The starting design was a nanobody modelled against a fungal dynein light chain. The binding effects and structures described here came from prediction rather than measurement.

Target: MASEKSDTHKQEAQIKSADMSEEMQQEAIEVATMAMEQFTIEKDIAQYIKKEFDSRKGATWHCIVGRNFGSFVTHETKHFIYFYLGHCAILLFKTQ

Starting nanobody: EVQLVESGGGLVQAGGSLRLSCVASGIILKNEVMAWYRQPPGNERDWVATIVKEYILLADSVKGRFTVSRDNAKNTLYLQMNSLEPEDTATYYCWDRLEKIWGQGTLVTVSS

Co-folded model of the target and the binder:
Amino acid sequence: MASEKSDTHKQEAQIKSADMSEEMQQEAIEVATMAMEQFTIEKDIAQYIKKEFDSRKGATWHCIVGRNFGSFVTHETKHFIYFYLGHCAILLFKTQ
Amino acid sequence: EVQLVESGGGLVQAGGSLRLSCVASGIILKNEVMAWYRQPPGNERDWVATIVKEYILLADSVKGRFTVSRDNAKNTLYLQMNSLEPEDTATYYCWDRLEKIWGQGTLVTVSS
């Protein structure tokens, strides 16, 4: 019998900066978690998140996934979030 | 049929602790996006915490004092509340985001 112990602790999502409703922040965490379960390559994670938000919330969303980056963007009011899940930094925002 | 049943509410003094439970039937909790909300007397429901797989998100007002967890073997979601304040007085509900189902609520009263 070789039942490998999985992660038994919960990791807190770390919202670094947000101009976004709490409900939409929860949805961003949900969608990002789904992306990270399916993909390991950062561009694929970002593509999944962007496409999902376009589908659910209407165009046009942009998503950047990485570990450490600076950014300065113009975004639609109440449609911006920058957060970490584990070691992944995720920037998600809407224009137009 | 999906059902969520909260328990563990009660009267507690400020600074005290409570652990709320939400037992689910008709679903497997580990696959769900689950949340805790609370409704203070005479007010709207406010979001408290969400759990998605291994990740949790907490409202700013409860960070450092509350945490959320689940026991997949018991199909039960927990809210651990520490350092309670009178402002935490509310009916607490668990919520399944995907099924759009609320529990019946459990009342927490924090006296000062």

Residues are numbered sequentially along each chain, not by an antibody scheme. The binder's CDR2 ran beside a target loop, making backbone hydrogen bonds to Gln11 and Ala13, and reached across to a helix bearing Gln26, Glu30, Thr33 and Glu37. Framework Trp47, Val33 of CDR1 and Arg97 of CDR3 also met that helix. Each round was compared with the best design so far, the baseline.

## Round 1: I56F

With I56F in place, predicted binding rose. The binder's Ile56 had rested against target Lys10 and Glu12. Phenylalanine kept those contacts and both backbone bonds while also packing against Gln11, probably because its broad ring covered more of the loop. The edit entered the baseline.

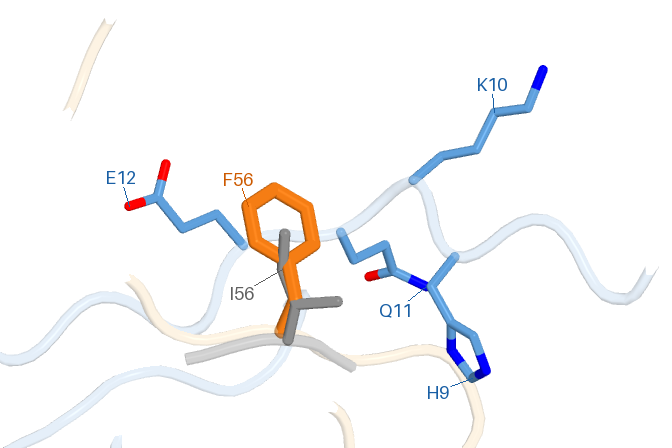
I56F beside target Lys10, Gln11 and Glu12, with the old side chain gray, the new one orange and target residues blue. Only one of the repeated predictions is pictured each time, with dashes for its possible hydrogen bonds; the description keeps to bonds found in a majority of the models.

## Round 2: E54H and Y55L

Given E54H and Y55L, the binder was expected to bind far worse. Its Glu54 had only grazed the target loop, whereas Tyr55 had nestled among target Gln11, Thr33 and Leu85. Losing the ring was the likelier cause, but the variant had no reliable pose to inspect.

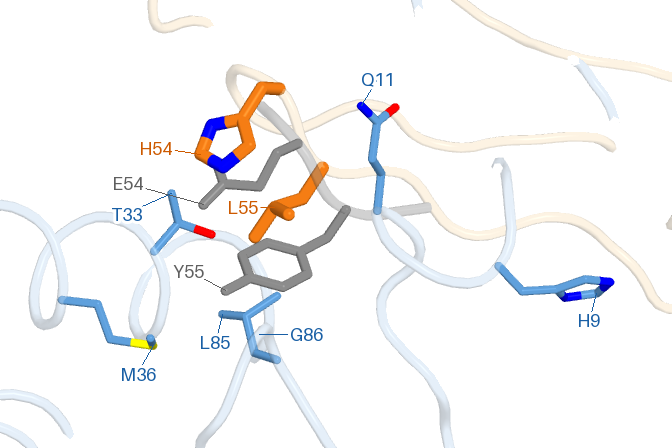
Y55L and E54H near target Gln11, Thr33 and Leu85.

## Round 3: E54Q

E54Q had essentially no predicted effect and was not retained. The binder's Gln54 made a backbone hydrogen bond to target Gln11, but glutamate had done so in the starting design, so the bond did not require the new side chain.

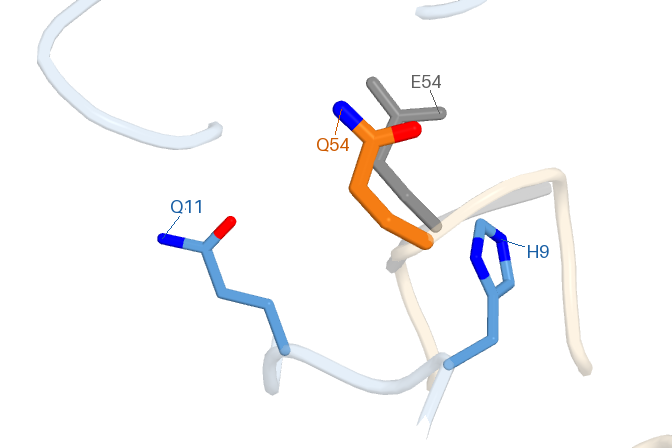
E54Q beside target His9 and Gln11.

## Round 4: N31R, V52I, K53R and E54Q

When N31R, V52I, K53R and E54Q were tried together, modelled binding rose, and all four were kept. The binder's larger Ile52 added target Ile29 to its contacts with Glu30 and Thr33. Arg53 preserved lysine's salt bridge to target Glu37, which Arg31 now brushed. Gln54 again bonded to the loop, while Leu57 lost touch with target Ile15. Fuller packing and extra positive charge near an acidic helix may have helped, but no edit could be credited individually.

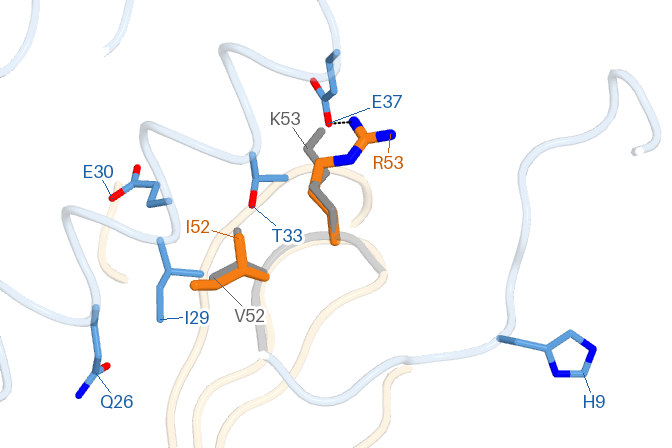
K53R and V52I against target Ile29, Glu30, Thr33 and Glu37.

## Round 5: Y55N

Y55N left the binder's predicted hold looser than the baseline's. Asparagine hydrogen-bonded to target Thr33 and still touched Leu85, but tyrosine's packing against Gln11 and Thr33 was gone. A small polar group apparently could not replace a ring spanning loop and helix.

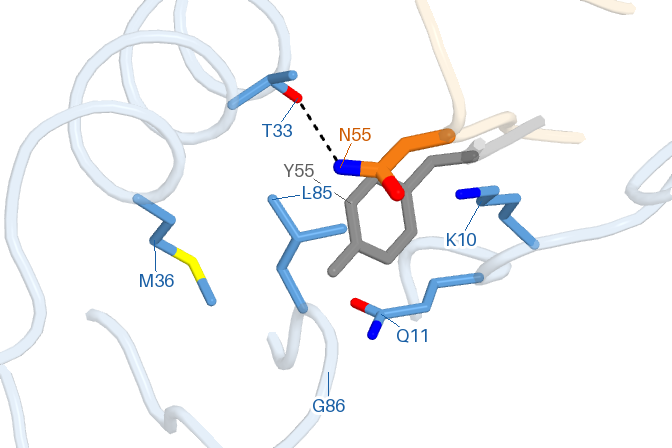
Y55N among target Gln11, Thr33 and Leu85.

## Round 6: R97Y

With R97Y in place, computed binding fell. The binder's Arg97 had formed salt bridges with target Glu27 and Glu30, whereas neutral tyrosine merely skimmed Glu23 and Glu30. Those bridges seemed to outweigh any repulsion from the target's nearby Arg56.

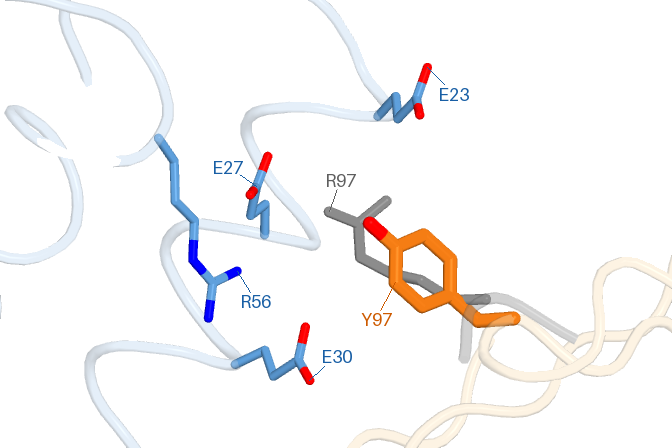
R97Y facing target Glu23, Glu27, Glu30 and Arg56.

## Round 7: Y55L and F56Q

Given Y55L and F56Q, the binder was predicted to bind much worse, and no dependable pose emerged. The pair removed adjacent rings, one reaching target Thr33 and Leu85 and the other covering Lys10 through Glu12. Lost packing was a plausible cause, though the two contributions could not be separated.

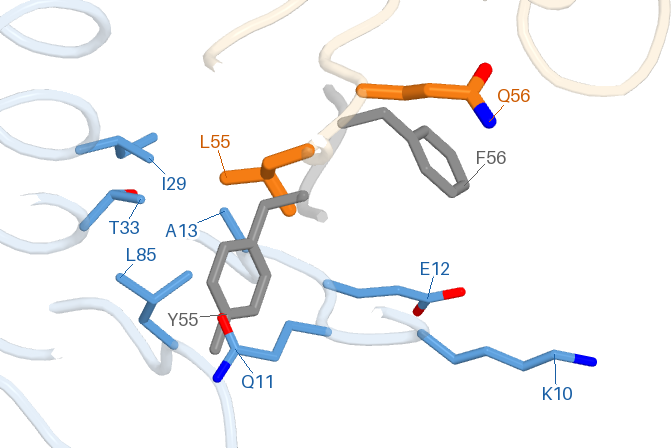
Y55L and F56Q near target Lys10, Gln11, Glu12, Thr33 and Leu85.

## Round 8: I52R, Q54E, Y55H and F56Q

The combination of I52R, Q54E, Y55H and F56Q was strongly unfavorable in the prediction. It placed a long, charged side chain where the binder's Ile52 had fitted against target Ile29, Glu30 and Thr33, restored the acid at 54, and made positions 55 and 56 smaller and more polar. Disrupted packing seemed likely, but the binder could not be placed with confidence.

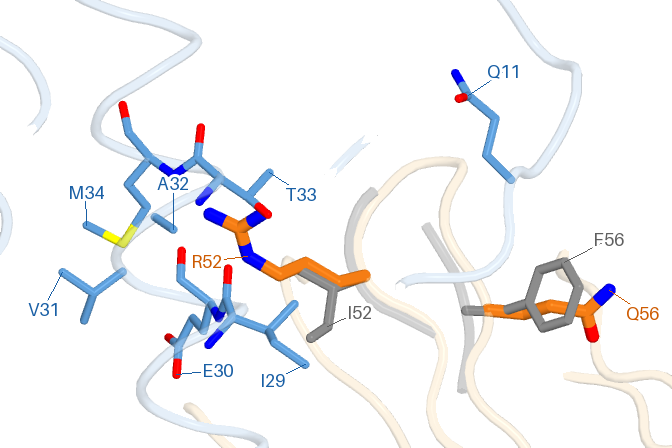
I52R and F56Q, laid onto the baseline pose, near target Gln11, Ile29, Glu30 and Thr33.

## Round 9: I51T

When I51T was tried, modelled binding held roughly steady. The binder's Ile51 had leaned on target Lys10, and the smaller threonine made no lasting contact, suggesting that this interaction contributed little. The baseline kept isoleucine.

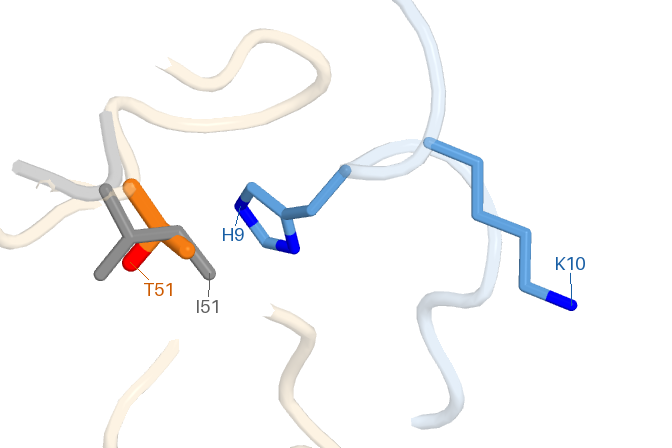
I51T near target His9 and Lys10.

## Round 10: K30E and E99K

K30E and E99K tightened the predicted hold, and both joined the baseline. Neither binder position, in CDR1 and CDR3 respectively, touched the target steadily before or after. Elsewhere, the binder's Leu57 regained target Ile15 and lost Ala13, while Ile52 lost Ile29. These contacts did not explain the gain. Net charge was unchanged, so its redistribution may have mattered.

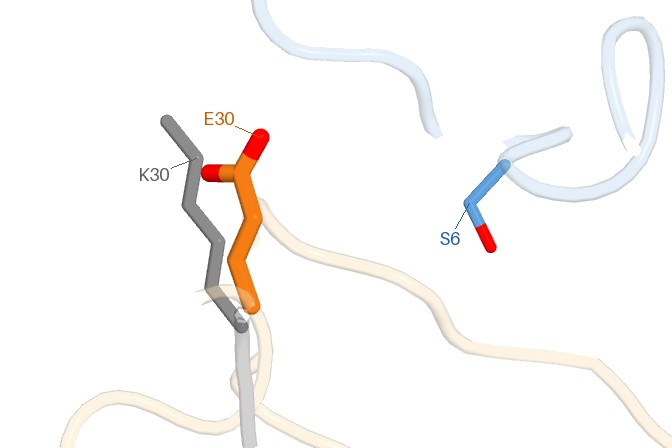
K30E shown with target Ser6.

## Round 11: Q54G and Y55S

With Q54G and Y55S in place, predicted binding fell sharply. Glycine kept the backbone bond to target Gln11. Serine touched and hydrogen-bonded to Thr33 but lacked tyrosine's packing on Gln11 and Leu85. The pose shifted, and the binder's Trp47 lost a hydrogen bond to target Gln26. As in round 5, a polar contact seemed a poor substitute for the ring, although glycine's flexibility may also have contributed.

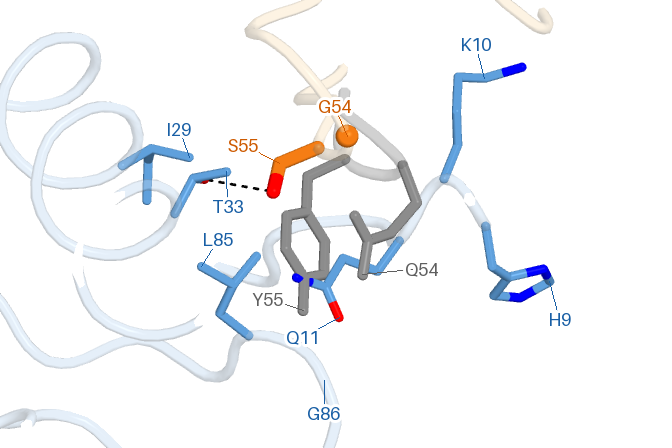
Y55S and Q54G near target Gln11, Thr33 and Leu85.

## Round 12: R53H and R97Y

Given R53H and R97Y, the binder was expected to bind far worse. Histidine, usually uncharged, kept its packing but exchanged the salt bridge to target Glu37 for a hydrogen bond. Tyrosine bonded to target Gln26, forfeiting bridges that in this baseline reached Glu23, Glu27 and Glu30. The drop exceeded that of R97Y alone on an earlier baseline, hinting that both charges mattered.

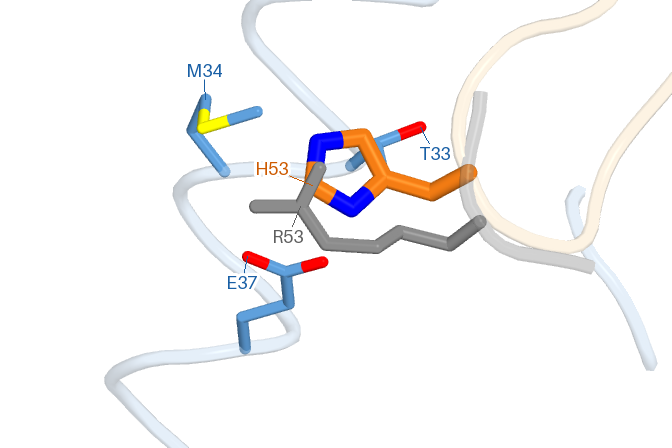
R53H beside target Thr33, Met34 and Glu37.

## Round 13: R53H and F56V

R53H with F56V was highly unfavorable for predicted binding and yielded no trustworthy pose. The binder gave up both the charge paired with target Glu37 and the ring covering Lys10 through Glu12. CDR2 may thus have been weakened on the helix and the loop at once.

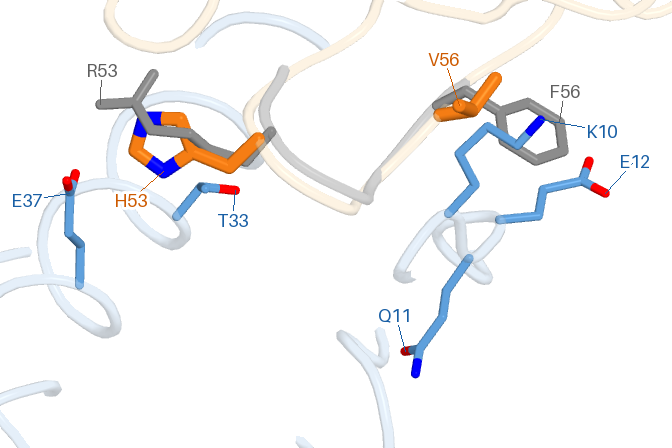
F56V and R53H near target Lys10, Gln11, Glu12 and Glu37.

## Round 14: I51V and F56A

When I51V and F56A were tried, modelled binding dropped steeply. The binder's position 51 traded a glancing contact with target Lys10 for one with His9. Ala56 retained both backbone bonds but none of the ring's packing, and a new contact between binder Leu58 and target Glu12 did not compensate. Since position 51 had tolerated threonine, the missing ring was the likelier cause.

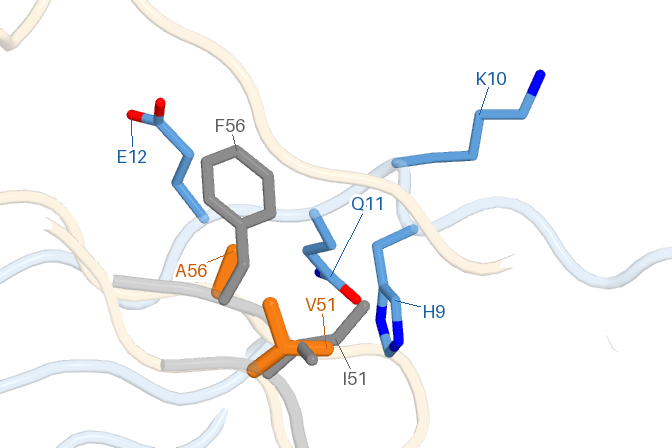
F56A and I51V along target His9, Lys10, Gln11 and Glu12.

## Round 15: Q54H

Q54H left the predicted hold about as it was and was not adopted. Histidine kept the backbone bond to target Gln11 and added some packing against it. This again suggested that the binder's position 54 worked mainly through its backbone.

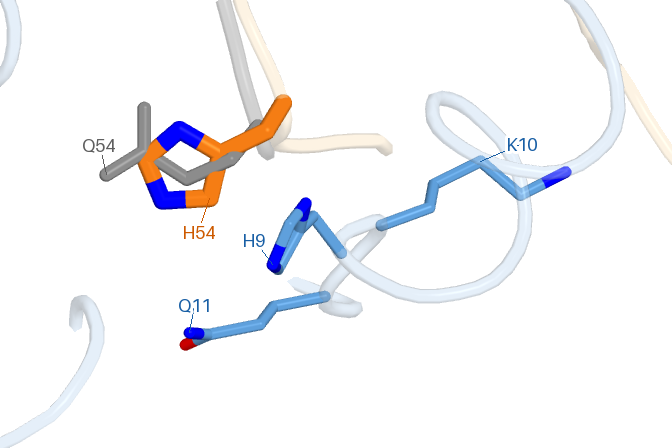
Q54H beside target His9, Lys10 and Gln11.

## Round 16: L98Y

With L98Y in place, computed binding stayed about level. The binder's Leu98 had rested on target Met34, whereas tyrosine lay against Glu30, and neighboring Arg97 lost its packing on target Glu27. Gains and losses apparently balanced, and leucine stayed.

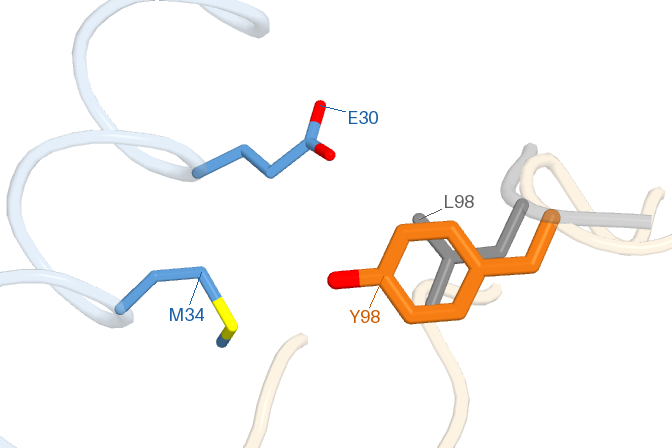
L98Y near target Glu30 and Met34.

## The resulting design

The best design was the baseline from round 10, carrying K30E, N31R, V52I, K53R, E54Q, I56F and E99K. It was predicted to bind far better than the start, with moderate confidence in the modelled interface.

Final nanobody: EVQLVESGGGLVQAGGSLRLSCVASGIILEREVMAWYRQPPGNERDWVATIIRQYFLLADSVKGRFTVSRDNAKNTLYLQMNSLEPEDTATYYCWDRLKKIWGQGTLVTVSS

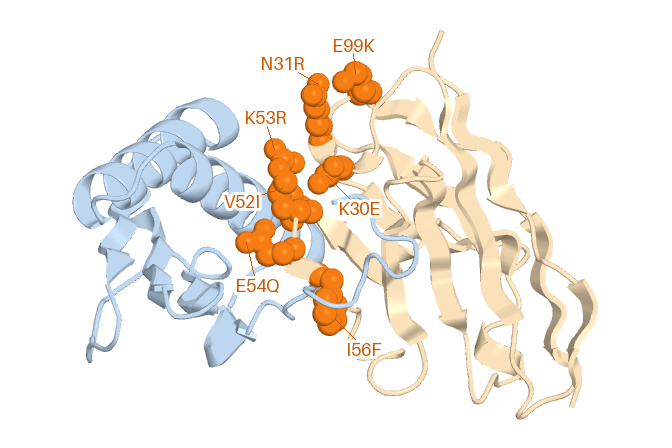
The final complex, with the target pale blue, the binder pale orange and side chains that differ from the start as orange spheres.

## What the target wanted

The predictions favored two adjacent aromatic side chains in the binder's CDR2: Tyr55 among target Gln11, Thr33 and Leu85, and Phe56 over the loop from Lys10 to Glu12, supported by backbone bonds to Gln11 and Ala13. They also favored positive charge facing the acidic helix, with binder Arg97 meeting Glu23, Glu27 and Glu30, and Arg53 meeting Glu37, although the case for Arg53 rested on combined edits.

The best design also had hydrophobic Ile52 against the helix, and Trp47 and Thr50 hydrogen-bonded to target Gln26, none of them tested alone. Binder positions 51, 54 and 98 tolerated the single substitutions tried. The changes to avoid, by these predictions, were shrinking either CDR2 ring and trading salt bridges for neutral contacts, even when the replacement offered a new hydrogen bond.